An arginine stood at the centre of this site, between a run of helical glutamates and a patch of valines and aromatic rings. It belonged to the target, a DUF1330 domain-containing protein from a Flavobacteriales bacterium.

Target sequence: MKAFGIFDVLSIHDEEGMARYREQVVPVVERFGGRYVAVGGPLEPVEGAERPTFPVIIEFPDMDCARAWYGSAEYAELKDLRHRSAHTQAYFLQAII

Starting minibinder, 77 residues: SEAVEKYQRYIRRKKRIIKRLAREKIEALKNAKSKKDRKEIIKSYNQRINYMAATMLFFIEKYKNALRELGLLPPNQ

Predicted starting complex, target first:
Amino acid sequence: MKAFGIFDVLSIHDEEGMARYREQVVPVVERFGGRYVAVGGPLEPVEGAERPTFPVIIEFPDMDCARAWYGSAEYAELKDLRHRSAHTQAYFLQAII
Amino acid sequence: SEAVEKYQRYIRRKKRIIKRLAREKIEALKNAKSKKDRKEIIKSYNQRINYMAATMLFFIEKYKNALRELGLLPPNQ
């Protein structure tokens, strides 16, 4: 069953760092079978008071691939760069199909 | 204003990065060994370009909001 990485970039305090992250992260995600299915806006709010700022959705073949990517040595330096450059939140979500 | 100039700078940087990625894509395709290789190159570079384009659009909206706060752009619905 597929898995989704659901990220939201809440604020950026080092835009140069985030630019480098965004430039370099796609091939690393792809190495673990991931693909980007949504990046940023525009958003159309339909209900509720809370809304994402810059959502990113990555699809993985399964939850194991998502975990392997996130915990990989290949991603570690980029994960650290993102953490230093921006405030984000994220979770993995298993698809029902 | 500082916000307007900041967002303009960010947008210009994203344009430069997208142009560079487009040139790199062309060069990688010249070196492709098979039809499968070409498809992989196209897919990977398009994802990187699309990610950067979405980032640029985000900063364009920030730029437009900064202009609205200064009274230089009407509200958008």

The binder's first helix faced target Glu15, Glu16 and Glu23, while its second lay across that arginine, Arg22, and target Val25, Val26, Tyr36, Val39 and Phe54. Every structure and every verdict on binding here came from computation, not experiment. Each design was built from and compared with the parent sequence, meaning the best one so far.

## Design 1: Y51F/M52F

Binder Tyr51 rested against target Arg22, Val25, Val26, Tyr36 and Val39, and its neighbour Met52 against Arg22 and Glu23. Changing both to phenylalanine brought a predicted loss. No reliable bound arrangement emerged, so contacts could not show whether the missing hydroxyl or the bulkier residue at 52 was responsible.

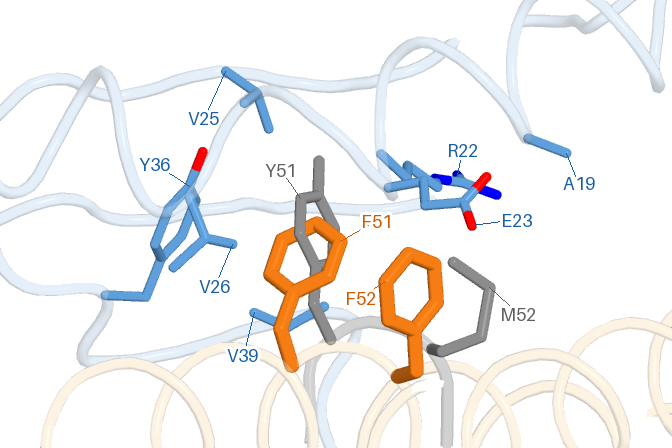
Y51F/M52F near target Arg22, Glu23, Val26 and Tyr36, with old side chains gray, new ones orange and target residues blue. Throughout, dashed lines are the polar contacts of just the one model drawn; a bond that most other predictions lack is treated as absent in the text.

## Design 2: K14F/M52Q

Binder Lys14 formed a salt bridge, a pairing of opposite charges, with target Glu15, while Met52 touched target Arg22 and Glu23. This design scored below the parent sequence and could not be placed with confidence. Losing the charge pair may have contributed.

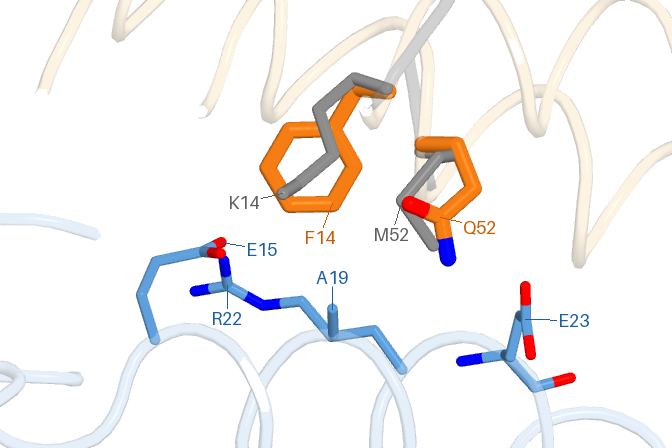
K14F/M52Q laid onto the earlier design's pose, with target Glu15, Ala19, Arg22 and Glu23.

## Design 3: I17L/M52Q

The same replacement of Met52 now came with a substitution at binder Ile17, which leaned on target Glu23. The result was a large predicted gain, and this became the parent sequence.

Leu17 stayed against Glu23, and Gln52 hydrogen-bonded to the backbone of target Arg22, using an amide that methionine lacks. The first helix also changed partners: binder Lys6 and Tyr7 took over target Glu15 from Tyr10 and Lys14. The new bond and this rearrangement plausibly worked together, since M52Q had not been enough alongside K14F.

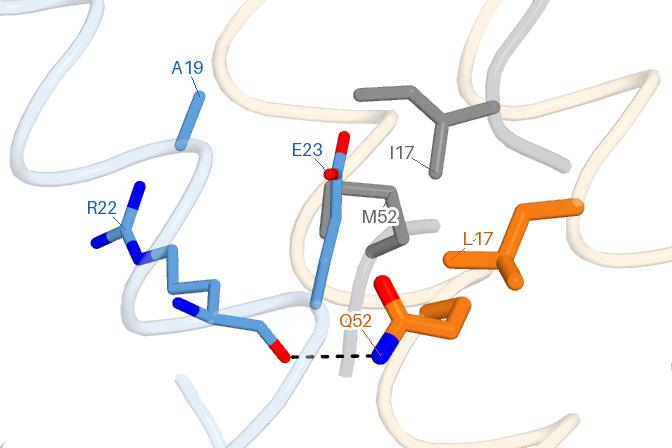
I17L/M52Q beside target Ala19, Arg22 and Glu23.

## Design 4: Y10D/K43M

Binder Tyr10 hydrogen-bonded to the side chain and backbone of target Glu16 and covered Ala19, whereas Lys43 only grazed target Arg35. The pair was predicted to be very harmful, leaving no dependable model of the complex. Aspartate was the likelier culprit, because it replaced a ring with a negative charge near target glutamates.

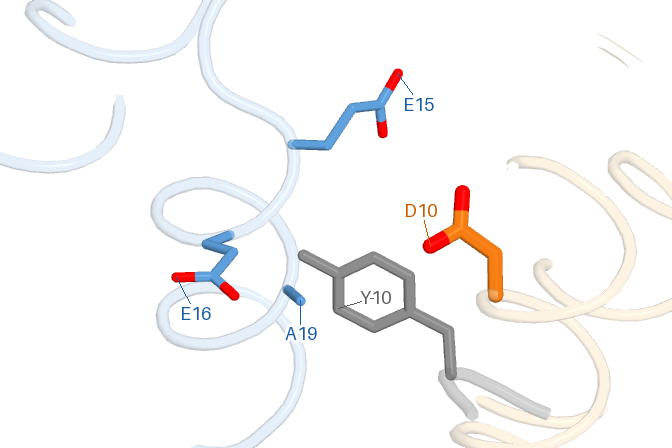
Y10D with target Glu15, Glu16 and Ala19.

## Design 5: Y10F/S44R

Binder Tyr10 gave up the hydroxyl that bonded to target Glu16, and Ser44, hydrogen-bonded to target Glu30, became arginine. Together they were predicted to be harmless but no improvement, so the parent sequence stayed.

Phe10 lay against target Glu15, Glu16 and Ala19, and binder Arg44 and Arg48 against Glu30. Either the ring supplied most of what tyrosine offered, or a gain at 44 masked a loss at 10.

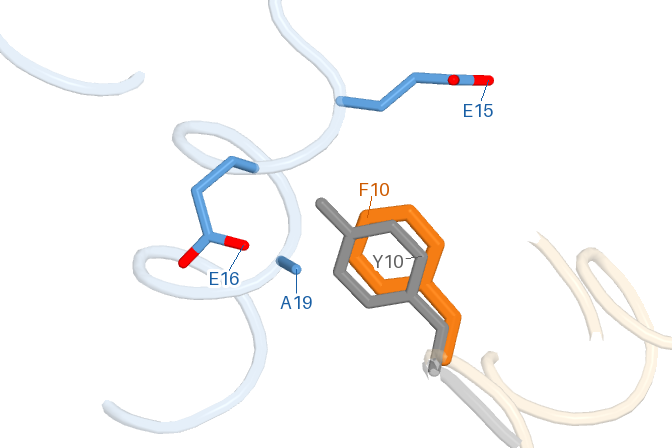
Y10F next to target Glu15, Glu16 and Ala19.

## Design 6: K6H/L17K

Binder Lys6 paired with target Glu15, and Leu17 touched target Glu23. A large predicted loss followed their replacement, and the binder's position became uncertain. Histidine, mostly uncharged at neutral pH, probably could not sustain the salt bridge, though losing leucine's nonpolar contact may also have mattered.

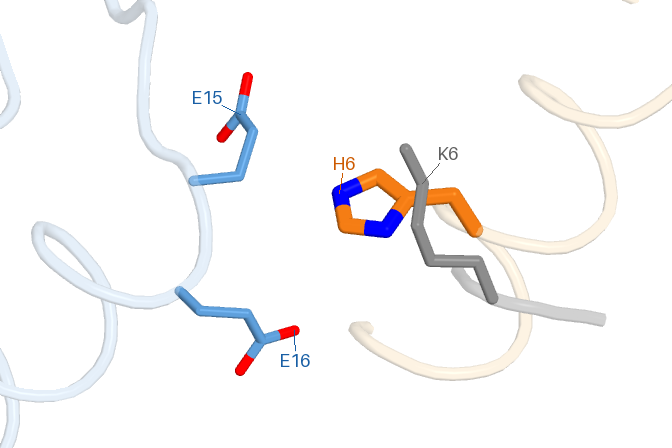
K6H near target Glu15 and Glu16.

## Design 7: S44R/P74D

Binder Ser44, the partner of target Glu30, changed again, this time with Pro74, a loop residue with no lasting target contact. The design scored above the parent sequence and replaced it.

Binder Arg44 and Arg48 both settled against Glu30, while Asp74 stayed off the interface. A long, positive side chain seemed suited to this acidic spot, but an indirect contribution from the loop could not be excluded.

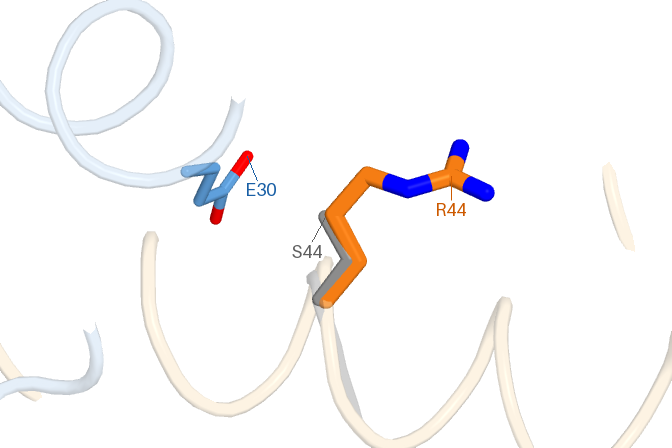
S44R with target Glu30.

## Design 8: K14M/T55V

By now binder Lys14 only brushed target Arg22 and Glu23, while Thr55 sat against Arg22. These substitutions were computed to be unfavorable.

Met14 hardly reached Arg22 and Val55 kept threonine's contact. Binder Arg13 and Phe59 picked up packing, but Lys6 and Tyr7 let go of target Glu15, which may have outweighed it.

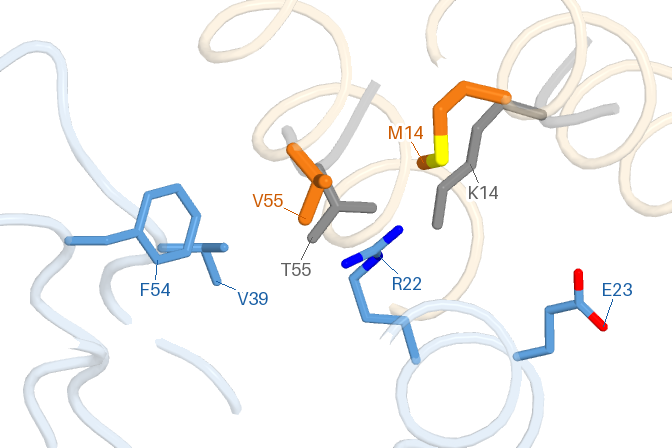
K14M/T55V among target Arg22, Glu23, Val39 and Phe54.

## Design 9: K6L/R48E

Both binder residues held salt bridges, Lys6 to target Glu15 and Arg48 to target Glu30, and Arg48 also lay on target Val26. The design scored far below the parent sequence, with no trustworthy placement. Removing one positive charge and reversing another likely weakened both ends of the interface, with Glu48 expected to repel Glu30.

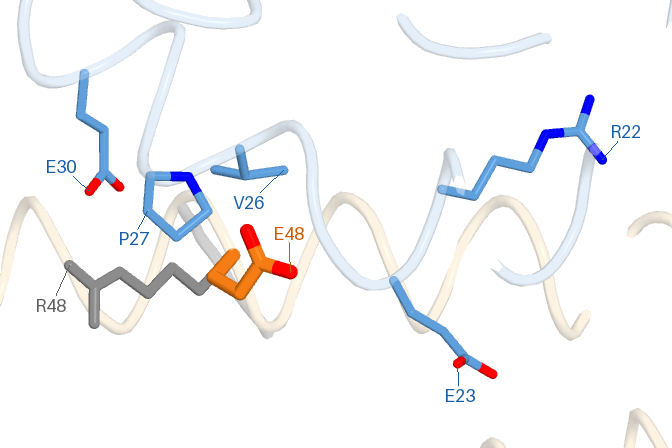
R48E superimposed on the earlier design's pose, with target Val26, Pro27 and Glu30.

## Design 10: R13H/F58E

Binder Arg13 bridged target Glu16 and Glu23, and Phe58 nestled against target Ile12 and Phe54. Replacing them was computed to be strongly unfavorable. The complex was too uncertain to interpret, but chemistry suggested two costs: lost charge pairing, and a carboxylate facing nonpolar side chains.

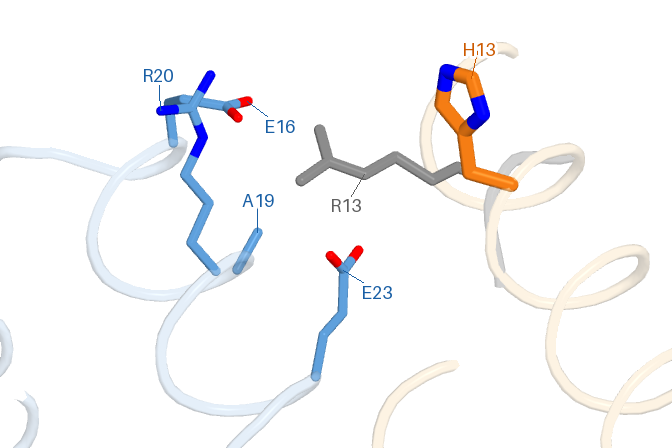
R13H overlaid on the earlier design's pose, with target Glu16, Ala19, Arg20 and Glu23.

## Design 11: A54L/F58E

Binder Ala54 touched target Val39, and it was enlarged while Phe58 again gave up the ring that met target Ile12 and Phe54. The predicted loss was large.

Leu54 still met Val39, and Glu58 kept target Phe54 and paired with Arg22, but no longer reached Ile12. Binder Arg44 and Lys62 gained salt bridges as Lys6 and Tyr7 lost target Glu15. New charge pairs apparently could not repay the lost contacts, although crowding by leucine was also possible.

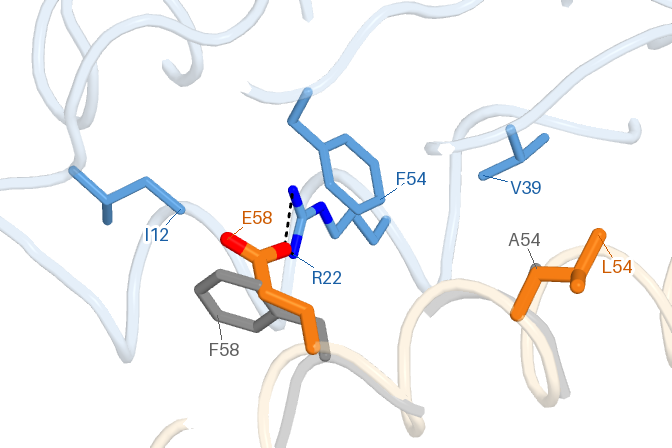
A54L/F58E with target Ile12, Arg22, Val39 and Phe54.

## Design 12: K14F/K43D

Binder Lys14 made only glancing contact with target Arg22 and Glu23, and Lys43 had no consistent partner. The substitutions were predicted to be helpful and were carried forward.

Phe14 covered target Ala19 and Glu23, binder Phe58 added contact with Arg22, and Asp43 stayed free of the target. The new ring probably filled underused space over alanine's methyl and glutamate's carbon stem. K14F had been part of a predicted loss in design 2, but there it had a different companion and removed a salt bridge that Lys6 had since taken over.

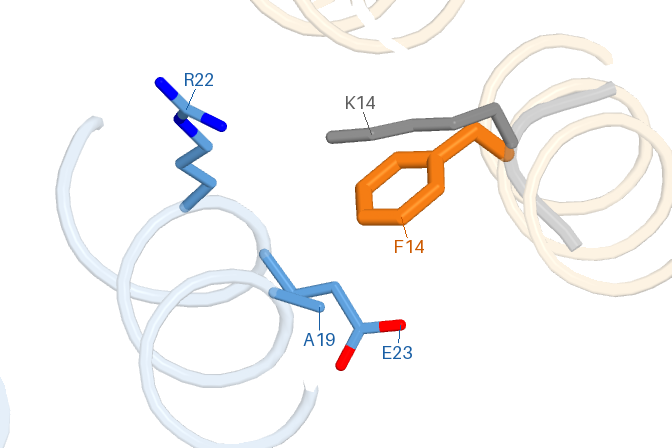
K14F beside target Ala19, Arg22 and Glu23.

## Design 13: Y10W/T55V

Binder Tyr10 held target Glu16 and Ala19, and Thr55 adjoined target Arg22. This combination scored far below the new parent sequence.

Trp10 spread over target Glu15, Glu16 and Ala19 without tyrosine's hydrogen bonds, while Val55 remained on Arg22. Binder Tyr7 lost Glu15, and Phe58 lost target Ile12. The larger ring may have displaced its neighbours, but T55V had now appeared in two losing designs and could have shared the blame.

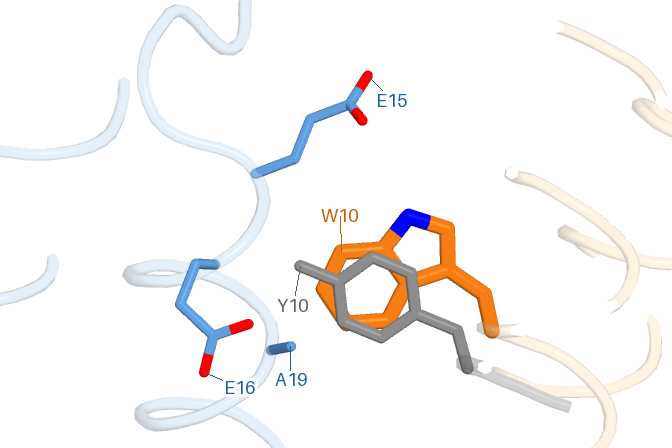
Y10W against target Glu15, Glu16 and Ala19.

## Design 14: Q47I/T55Y

Binder Gln47 touched target Val26, Arg35 and Tyr36 and hydrogen-bonded to Glu30 and the Tyr36 backbone, while Thr55 met target Arg22. Changing both was predicted to be harmful.

Ile47 kept Arg35 and Tyr36, but its side chain could form no hydrogen bonds. Tyr55 extended to target Val39 and Phe54, and binder Lys6 and Tyr7 left Glu15. The added packing seemingly fell short of the polar contacts surrendered.

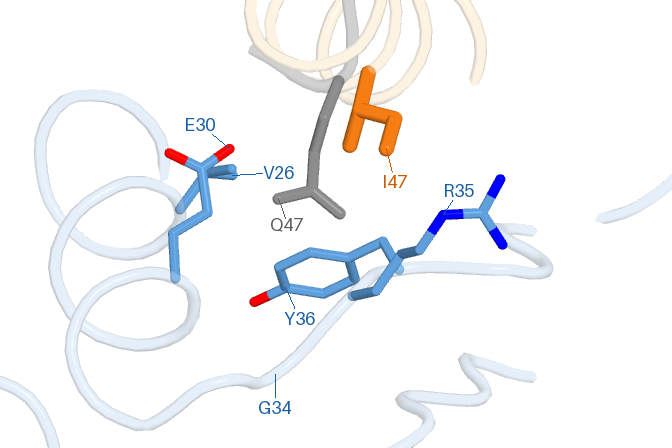
Q47I amid target Val26, Glu30, Arg35 and Tyr36.

## Design 15: K6L/Q52M

Binder Lys6, paired with target Glu15, became leucine, and Gln52, bonded to the backbone of target Arg22, reverted to methionine. The outcome was a large predicted loss.

Leu6 found no stable partner, Met52 merely rested on target Glu23, and binder Tyr7 lost Glu15. This undid the polar contacts gained in design 3, supporting their importance without separating their contributions.

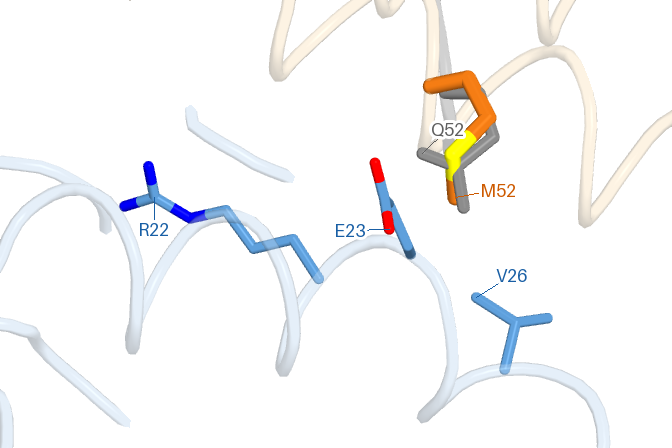
Q52M with target Arg22, Glu23 and Val26.

## Design 16: K6Y/L17F

Aromatic rings replaced binder Lys6, the charge partner of target Glu15, and Leu17, which lay on target Glu23. The design was computed to be unfavorable.

Each ring touched its predecessor's glutamate, but the salt bridge vanished, as did the contacts of binder Tyr7 with Glu15 and Phe58 with Arg22. Touching Glu15 was probably a poor substitute for matching its charge.

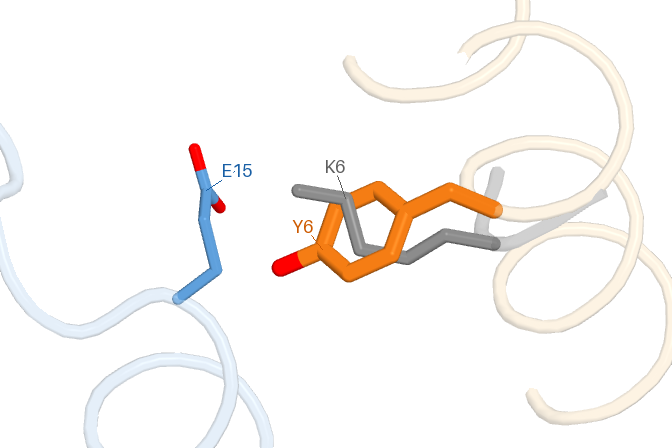
K6Y next to target Glu15.

## Design 17: Y10K/F14S

Binder Tyr10 and Phe14 both covered target Ala19, with the tyrosine also bonding to Glu16 and the phenylalanine touching Glu23. Removing both rings was predicted to be very harmful.

Lys10 paired with target Glu15 but came close to the like charge of Arg22, and Ser14 made no persistent contact. Binder Tyr7 lost Glu15, and Gln47 lost its packing on target Tyr36. Despite its acidity, this stretch appeared to need broad side chains more than another positive charge.

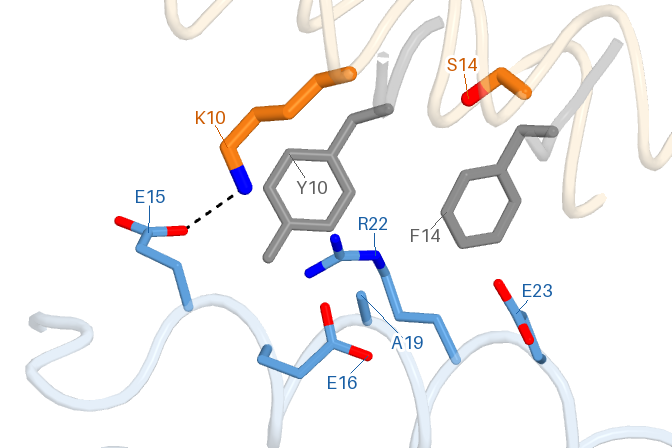
Y10K/F14S with target Glu15, Glu16, Ala19, Arg22 and Glu23.

## What the predictions favored

Design 12 was the best overall. Carrying K14F/I17L/K43D/S44R/M52Q/P74D, it scored far above the start and had a confidently predicted interface.

Final sequence: SEAVEKYQRYIRRFKRLIKRLAREKIEALKNAKSKKDRKEIIDRYNQRINYQAATMLFFIEKYKNALRELGLLDPNQ

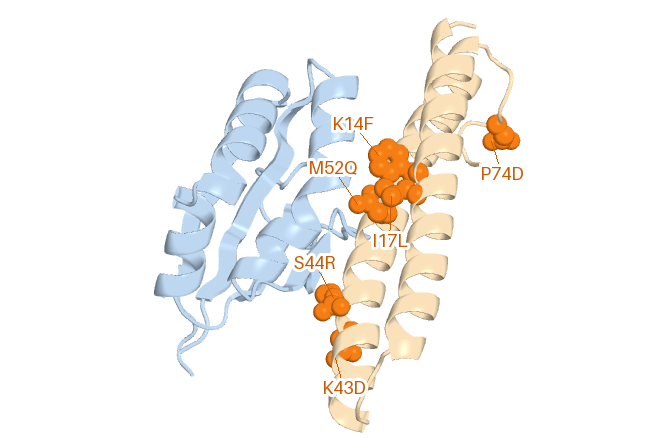
The final complex, with the target pale blue, the binder pale orange and side chains that differ from the start as orange spheres.

On the binder's first helix, the predictions favored positive charges aimed at the target's glutamates: Lys6 at Glu15, supported by a hydrogen bond from Tyr7, and Arg13 at Glu16 and Glu23. They also favored the rings of Tyr10 and Phe14 over target Ala19, with Leu17 against Glu23.

On the second helix, the preferred arrangement put Tyr51 across the target's valine patch, a small Ala54 on Val39, Thr55 on Arg22, and Phe58 against target Ile12, Arg22 and Phe54. Binder Gln47 and Gln52 supplied amides for the backbone of target Tyr36 and Arg22, respectively, while Arg44 and Arg48 met target Glu30. Target Arg22 was thus held by packing and through its backbone, without a salt bridge.

Because substitutions came in pairs, these preferences remained inferences. The predictions argued against acidic residues at binder positions 10, 48 and 58, against removing the charge at 6, and against trading either glutamine for a nonpolar side chain. The most persistent warning was the loss of binder Tyr7's hold on target Glu15, often along with that of Lys6, which accompanied predicted losses even when new contacts formed elsewhere.